# Shaping a nanobody against an acyl carrier protein

The starting design was a 125-residue nanobody set against a largely helical patch on acyl carrier protein from Nitrosomonas marina. All structures and outcomes here were computed, and none was tested by experiment.

Target sequence: MSANKVVKGILSEKLGVDRRSIRMESRIGDDLGADSLKYLEIIIALESGLDIRIEDADAEKVVTVRDLLDVVRNEVDLKRQAKAA

Starting nanobody: QVQLQESGGGLVQAGGSLRLSCAASGRTSSIDAMGWFRQAPGKEREFVAAIERFLGTTKYVDSVKGRFTISRDNSKNTVYLEMNSLKPEDTAVYYCGAETRYGSISTDPSGYDYWGQGTQVTVSS

Here is the predicted structure of the unmutated complex.
Amino acid sequence: MSANKVVKGILSEKLGVDRRSIRMESRIGDDLGADSLKYLEIIIALESGLDIRIEDADAEKVVTVRDLLDVVRNEVDLKRQAKAA
Amino acid sequence: QVQLQESGGGLVQAGGSLRLSCAASGRTSSIDAMGWFRQAPGKEREFVAAIERFLGTTKYVDSVKGRFTISRDNSKNTVYLEMNSLKPEDTAVYYCGAETRYGSISTDPSGYDYWGQGTQVTVSS
């Protein structure tokens, strides 16, 4: 399952927004309505759903859906590399 | 425990500008939002502006919109308030506050768990 599909699915579920209205440039707070508690719930759901860890420093840099997807893809890639070692 | 230290206050003529800073130290990872309140003599402490640690969401009181800008440098645990087009009614002690409960930014002082000592801003006509 692609990271894009997982990220959009969790955003849609946790924020109650239509998946089709979520764009890469959508701001997770201002456009999609997340407050800080909902944002942390989204992070936890992504970590559980993809079996990855997202550090606070990386989570703090996220504003848009594209930002979140980039963080998630990087962590998935790092996990794949660690298994190959 | 969290300690907050304000700086940047002073005396300025009407129409002038000041930049306030608030540096947080201690258990800063517990902070969800930092903001500014102000208190003029004989008045209650009133909300000015705040910014969330995550997503960078901001909130302002209507009387400062377009004149004040809040920003945050997470790497320094420091929040800034750029105050432009200052008016005599902006004269007050400005207090930095930190909120540790996640959720929407509180505009009530009771929502903030930690406070600085305050910095005086005086705007002369």

Numbering runs sequentially along each chain rather than by an antibody scheme, and every edit was to the nanobody.

In CDR2, Arg53 formed salt bridges with the target's Asp56 and Glu60. Phe54 lay against target Tyr39, Leu40, Ala59 and Glu60, and Leu55 against target Ile28, Ala34 and Tyr39. In CDR3, Tyr102 covered the target's Ser36, Leu37 and Leu40. That serine also hydrogen-bonded to the nanobody's Gly103 backbone and to Asp32 of CDR1. This design was the first reference, meaning the best so far, from which each mutant was made and against which it was judged.

## 1. Phe54Trp and Tyr102Arg

Applied to the reference, Phe54Trp with Tyr102Arg was predicted to disfavor binding. Both original rings had touched target Leu40; one grew larger and the other gave way to a charged chain. The mutant had no reliable pose, and neither edit could be blamed individually.

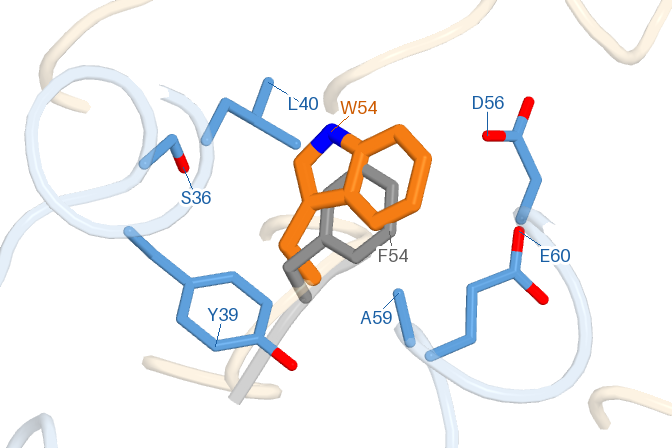
Phe54Trp near target Tyr39, Leu40 and Glu60, with the old side chain gray, the new one orange and target residues blue. Here and below, any dashes link polar atoms that lie close in one sampled model; the discussion ignores those that don't recur across predictions.

## 2. Arg53Ile

With Arg53Ile, the nanobody was expected to bind less avidly. Arginine had paired with target Asp56 and Glu60, whereas isoleucine offers carboxylates neither charge nor hydrogen bonds. No dependable pose emerged, suggesting that the salt bridges helped anchor the loop.

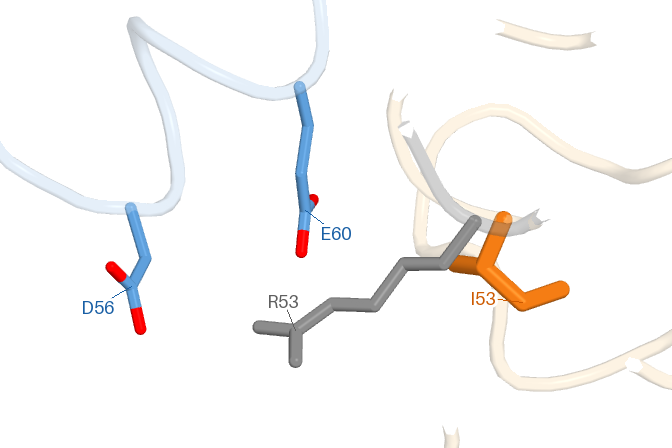
Arg53Ile, laid onto the reference pose, beside target Asp56 and Glu60.

## 3. Phe54Arg and Ser104Lys

Phe54Arg with Ser104Lys probably impaired binding, according to the prediction. Phe54 had rested on a mostly nonpolar surface, while Ser104 only grazed target Asp35. The mutant's placement was uncertain, so adding positive charge near acidic residues was apparently not enough in itself.

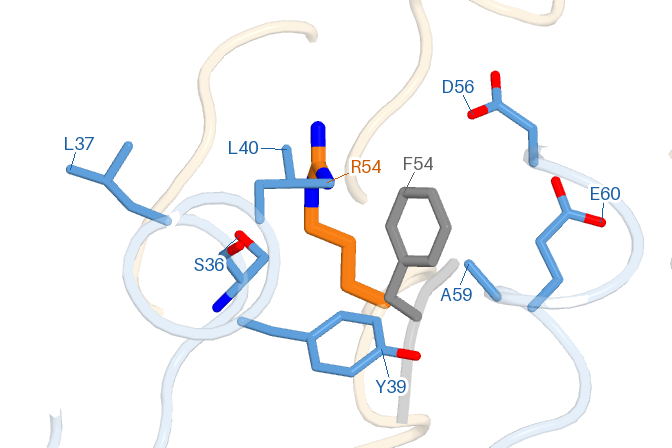
Phe54Arg, laid onto the reference pose, near target Tyr39, Leu40, Asp56 and Glu60.

## 4. Tyr102Arg

Introduced alone, Tyr102Arg was a predicted setback for binding. The ring that had covered target Ser36, Leu37 and Leu40 was gone, and no trustworthy pose remained. This edit could therefore have sufficed to weaken mutant 1.

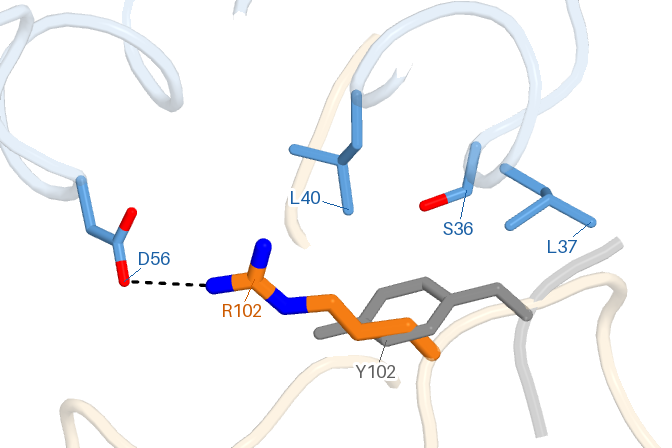
Tyr102Arg near target Ser36, Leu37, Leu40 and Asp56.

## 5. Glu52Gln and Tyr102Arg

Following Glu52Gln and Tyr102Arg, the nanobody was predicted to bind more strongly. Glu52 had scarcely reached target Ser36, but Gln52 hydrogen-bonded to it, and nanobody Gly103 gained a backbone-to-backbone bond with the same serine. Arg102 lay along target Leu37 and Leu40.

Comparison with mutant 4 showed that Glu52Gln made the difference when Arg102 was present. A neutral amide plausibly suited this acidic target better than a carboxylate. Both edits entered the reference.

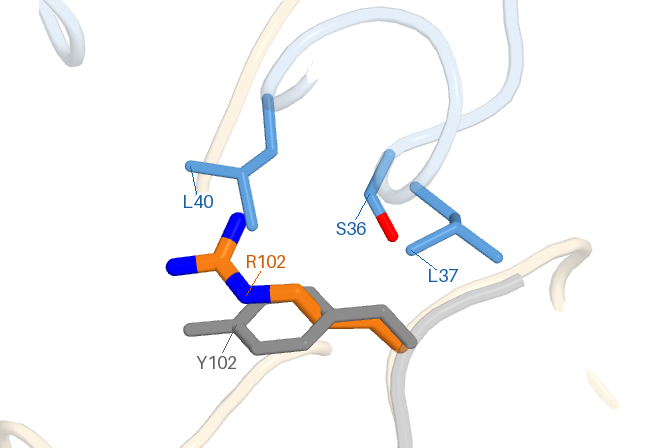
Tyr102Arg beside target Ser36, Leu37 and Leu40.

## 6. Phe54His

The Phe54His mutant seemed, in the model, to bind far less strongly than the reference. Phenylalanine had pressed against target Tyr39, Ala59 and Glu60; with histidine, no convincing pose was found. A smaller, more polar ring probably covered this surface poorly.

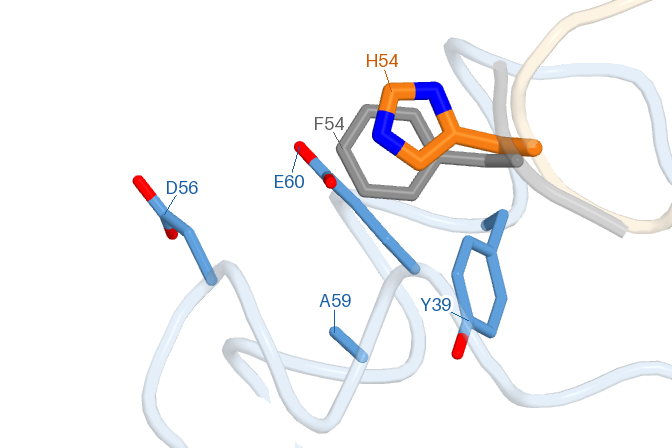
Phe54His near target Tyr39, Asp56, Ala59 and Glu60.

## 7. Leu55Tyr

Applied to the reference, Leu55Tyr was predicted to disfavor binding sharply. Leucine had nestled among target Ile28, Gly29, Ala34 and Tyr39. The mutant could not be placed reliably, perhaps because a long ring with a polar tip did not fit that hollow.

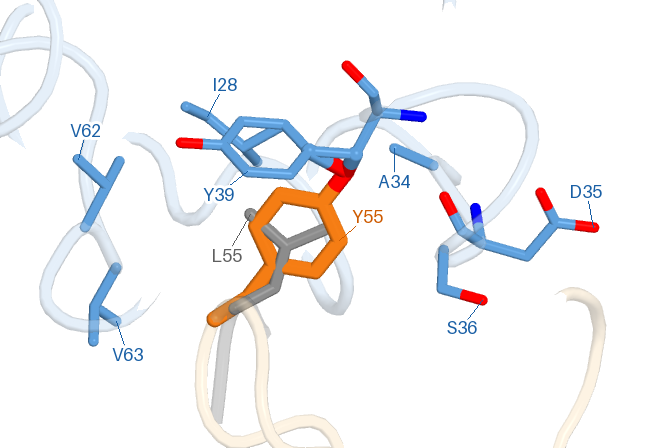
Leu55Tyr among target Ile28, Ala34, Tyr39 and Val62.

## 8. Thr57Val

With Thr57Val, the nanobody was expected to bind more avidly. Threonine had only brushed target Gly29 and Asp30, whereas valine settled against Gly29. Exchanging a hydroxyl for a methyl preserved the shape and probably made a better nonpolar contact over the glycine. Val57 was carried forward.

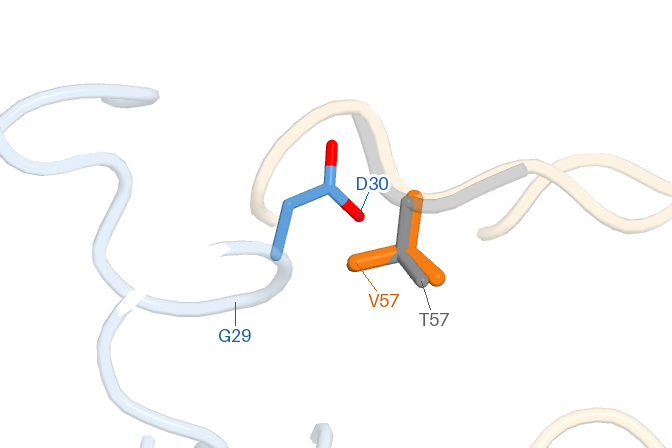
Thr57Val beside target Gly29 and Asp30.

## 9. Leu55Ile and Arg102Asn

Leu55Ile with Arg102Asn greatly impaired predicted binding. Ile55 kept target Ile28, Ala34 and Tyr39 but lost Gly29, and the shorter Asn102 reached target Leu37 but no longer Leu40. Nanobody Phe54 picked up Leu40, evidently without compensating. Either altered branching or lost reach could have been responsible.

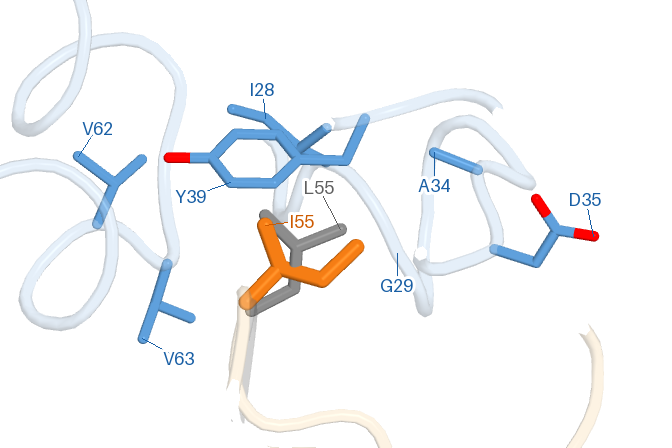
Leu55Ile among target Ile28, Gly29, Ala34 and Tyr39.

## 10. Phe54Ile and Arg102Pro

Introduced together, Phe54Ile and Arg102Pro were a major predicted setback. Ile54 retained target Tyr39 and Glu60 but lost Ala59. Pro102 gave up the packing against target Leu37 and Leu40, merely skimming Ser36 and Leu37. The unedited Arg53 also lost its salt bridge to target Asp56 and its packing against Glu60, so the disturbance spread beyond the edited positions.

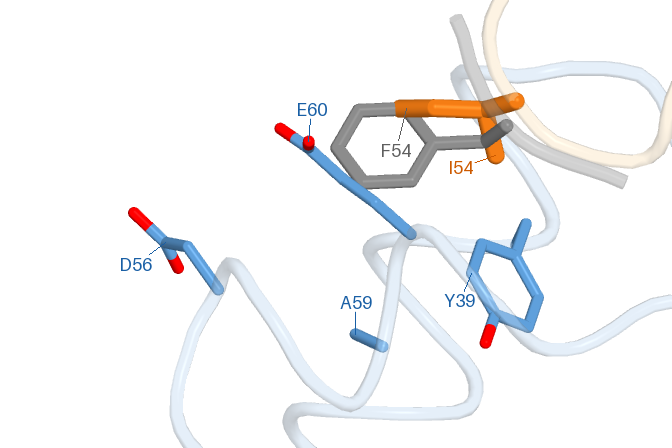
Phe54Ile near target Tyr39, Asp56, Ala59 and Glu60.

## 11. Phe54Trp, Glu99Arg and Arg101Ser

Following Phe54Trp, Glu99Arg and Arg101Ser, the nanobody was predicted to bind more strongly. Trp54 kept target Tyr39, Ala59 and Glu60 and extended to Ser36 and Asp56. Nanobody Gln52 now packed against target Ser36, and Arg102 hydrogen-bonded to that serine's backbone.

Positions 99 and 101 made no lasting target contact before or after. The broader ring was a plausible cause, but changes in CDR3 shape or net charge could have contributed. All three edits joined the reference.

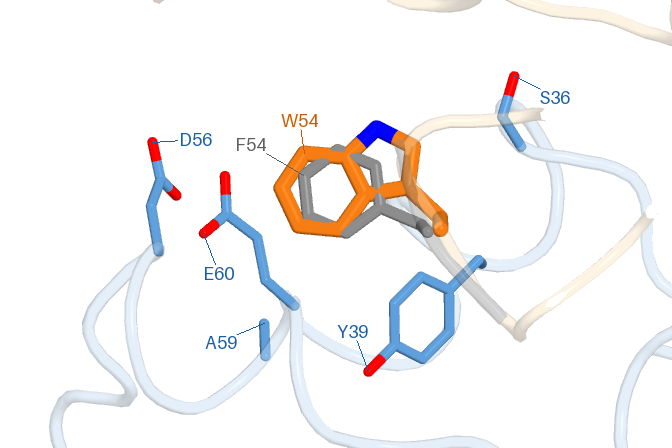
Phe54Trp against target Ser36, Tyr39, Asp56, Ala59 and Glu60.

## 12. Val57Gly

The Val57Gly mutant appeared, by computation, to bind less strongly than the reference. Removing the side chain removed the contact with target Gly29, and the backbone-to-backbone bond between nanobody Gly103 and target Ser36 also disappeared. Together with mutant 8, this suggested that a small nonpolar group here steadied the interface.

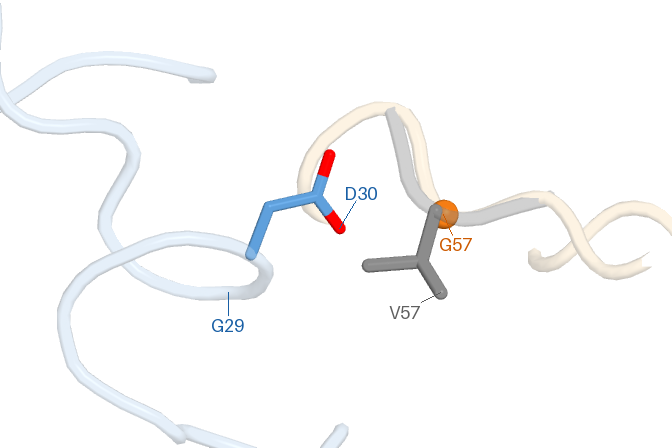
Val57Gly beside target Gly29 and Asp30.

## 13. Arg102Gln

Applied to the reference, Arg102Gln was predicted to be roughly binding-neutral. Glutamine lost arginine's hydrogen bond and packing with target Ser36 but still spanned Leu37 and Leu40, while nanobody Trp54 gained Leu40. Reach apparently mattered more than charge in this setting. The reference kept Arg102.

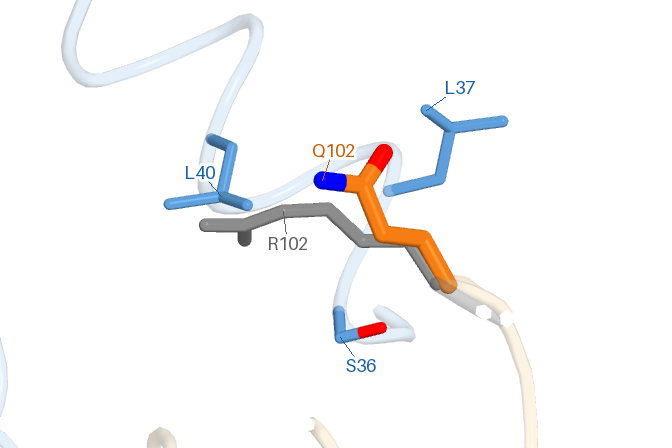
Arg102Gln beside target Ser36, Leu37 and Leu40.

## 14. Arg53Leu, Leu55Val and Ser104Arg

With Arg53Leu, Leu55Val and Ser104Arg, the nanobody was expected to bind much less avidly, and no credible pose emerged. The edits removed the charge facing target Asp56 and Glu60, shortened the side chain beside target Ile28 and Tyr39, and enlarged a residue that had hardly met target Asp35. The first echoed mutant 2, though their effects could not be separated.

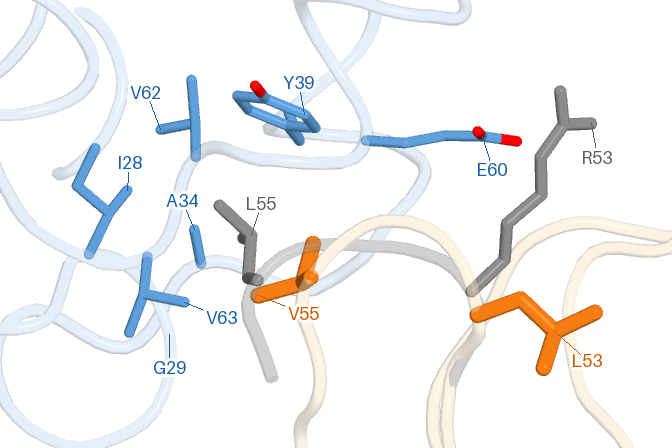
Leu55Val and Arg53Leu, laid onto the reference pose, near target Ile28, Ala34, Tyr39 and Glu60.

## 15. Asp32Ser, Arg53Asn and Trp54Val

Asp32Ser, Arg53Asn and Trp54Val together severely impaired predicted binding. They replaced a hydrogen-bond partner of target Ser36, the arginine bridging target Asp56 and Glu60, and the broad ring against target Tyr39. Every replacement was smaller, and without a settled pose the loss could not be apportioned.

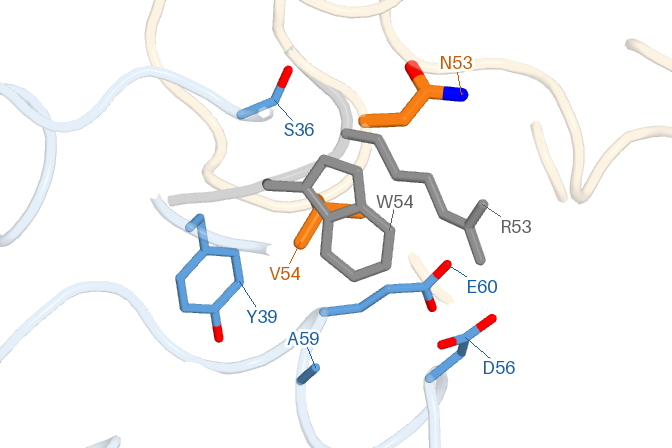
Trp54Val and Arg53Asn, laid onto the reference pose, near target Tyr39, Asp56 and Glu60.

## 16. Gln52Thr, Gly56His and Arg102Leu

Introduced together, Gln52Thr, Gly56His and Arg102Leu were a predicted setback. Thr52 and Leu102 both lost target Ser36, though Leu102 kept Leu37 and Leu40, and nanobody Gly103 lost its backbone-to-backbone bond to the serine. Gly56 had grazed target Asp30 and Val63; His56 only grazed Glu60 and Val63. New contacts from Trp54 to target Leu40 and from Leu55 to target Val62 apparently did not offset the loosening around Ser36.

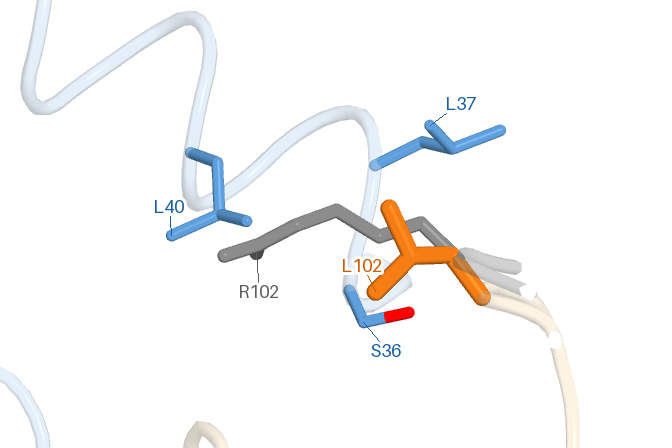
Arg102Leu beside target Ser36, Leu37 and Leu40.

## The resulting design and what the predictions favored

The best design was mutant 11, carrying Glu52Gln, Phe54Trp, Thr57Val, Glu99Arg, Arg101Ser and Tyr102Arg. It had a confidently modelled interface and was predicted to bind far better than the start.

Final nanobody: QVQLQESGGGLVQAGGSLRLSCAASGRTSSIDAMGWFRQAPGKEREFVAAIQRWLGVTKYVDSVKGRFTISRDNSKNTVYLEMNSLKPEDTAVYYCGARTSRGSISTDPSGYDYWGQGTQVTVSS

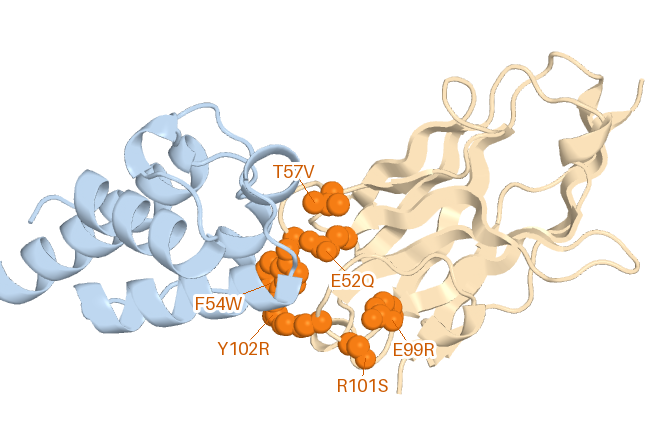
The final complex, with the target pale blue, the nanobody pale orange and side chains that differ from the start as orange spheres.

The predictions favored a CDR2 matched closely to the target: arginine at 53 for Asp56 and Glu60, a large hydrophobic ring at 54 over Tyr39 and Ala59, leucine at 55 beside Ile28 and Ala34, and valine at 57 over Gly29. Target Ser36 was best surrounded by the nanobody's Asp32, Gln52 and Gly103 backbone. Position 102 suited a chain long enough to span target Leu37 and Leu40, either arginine or glutamine, although arginine fared poorly while Glu52 remained.

The changes to avoid were removing the charge at 53, putting a smaller or more polar residue at 54, enlarging 55 to tyrosine and stripping 57 to glycine. Other replacements at 55, and short residues at 102, were also disfavored, but were tried only alongside other edits.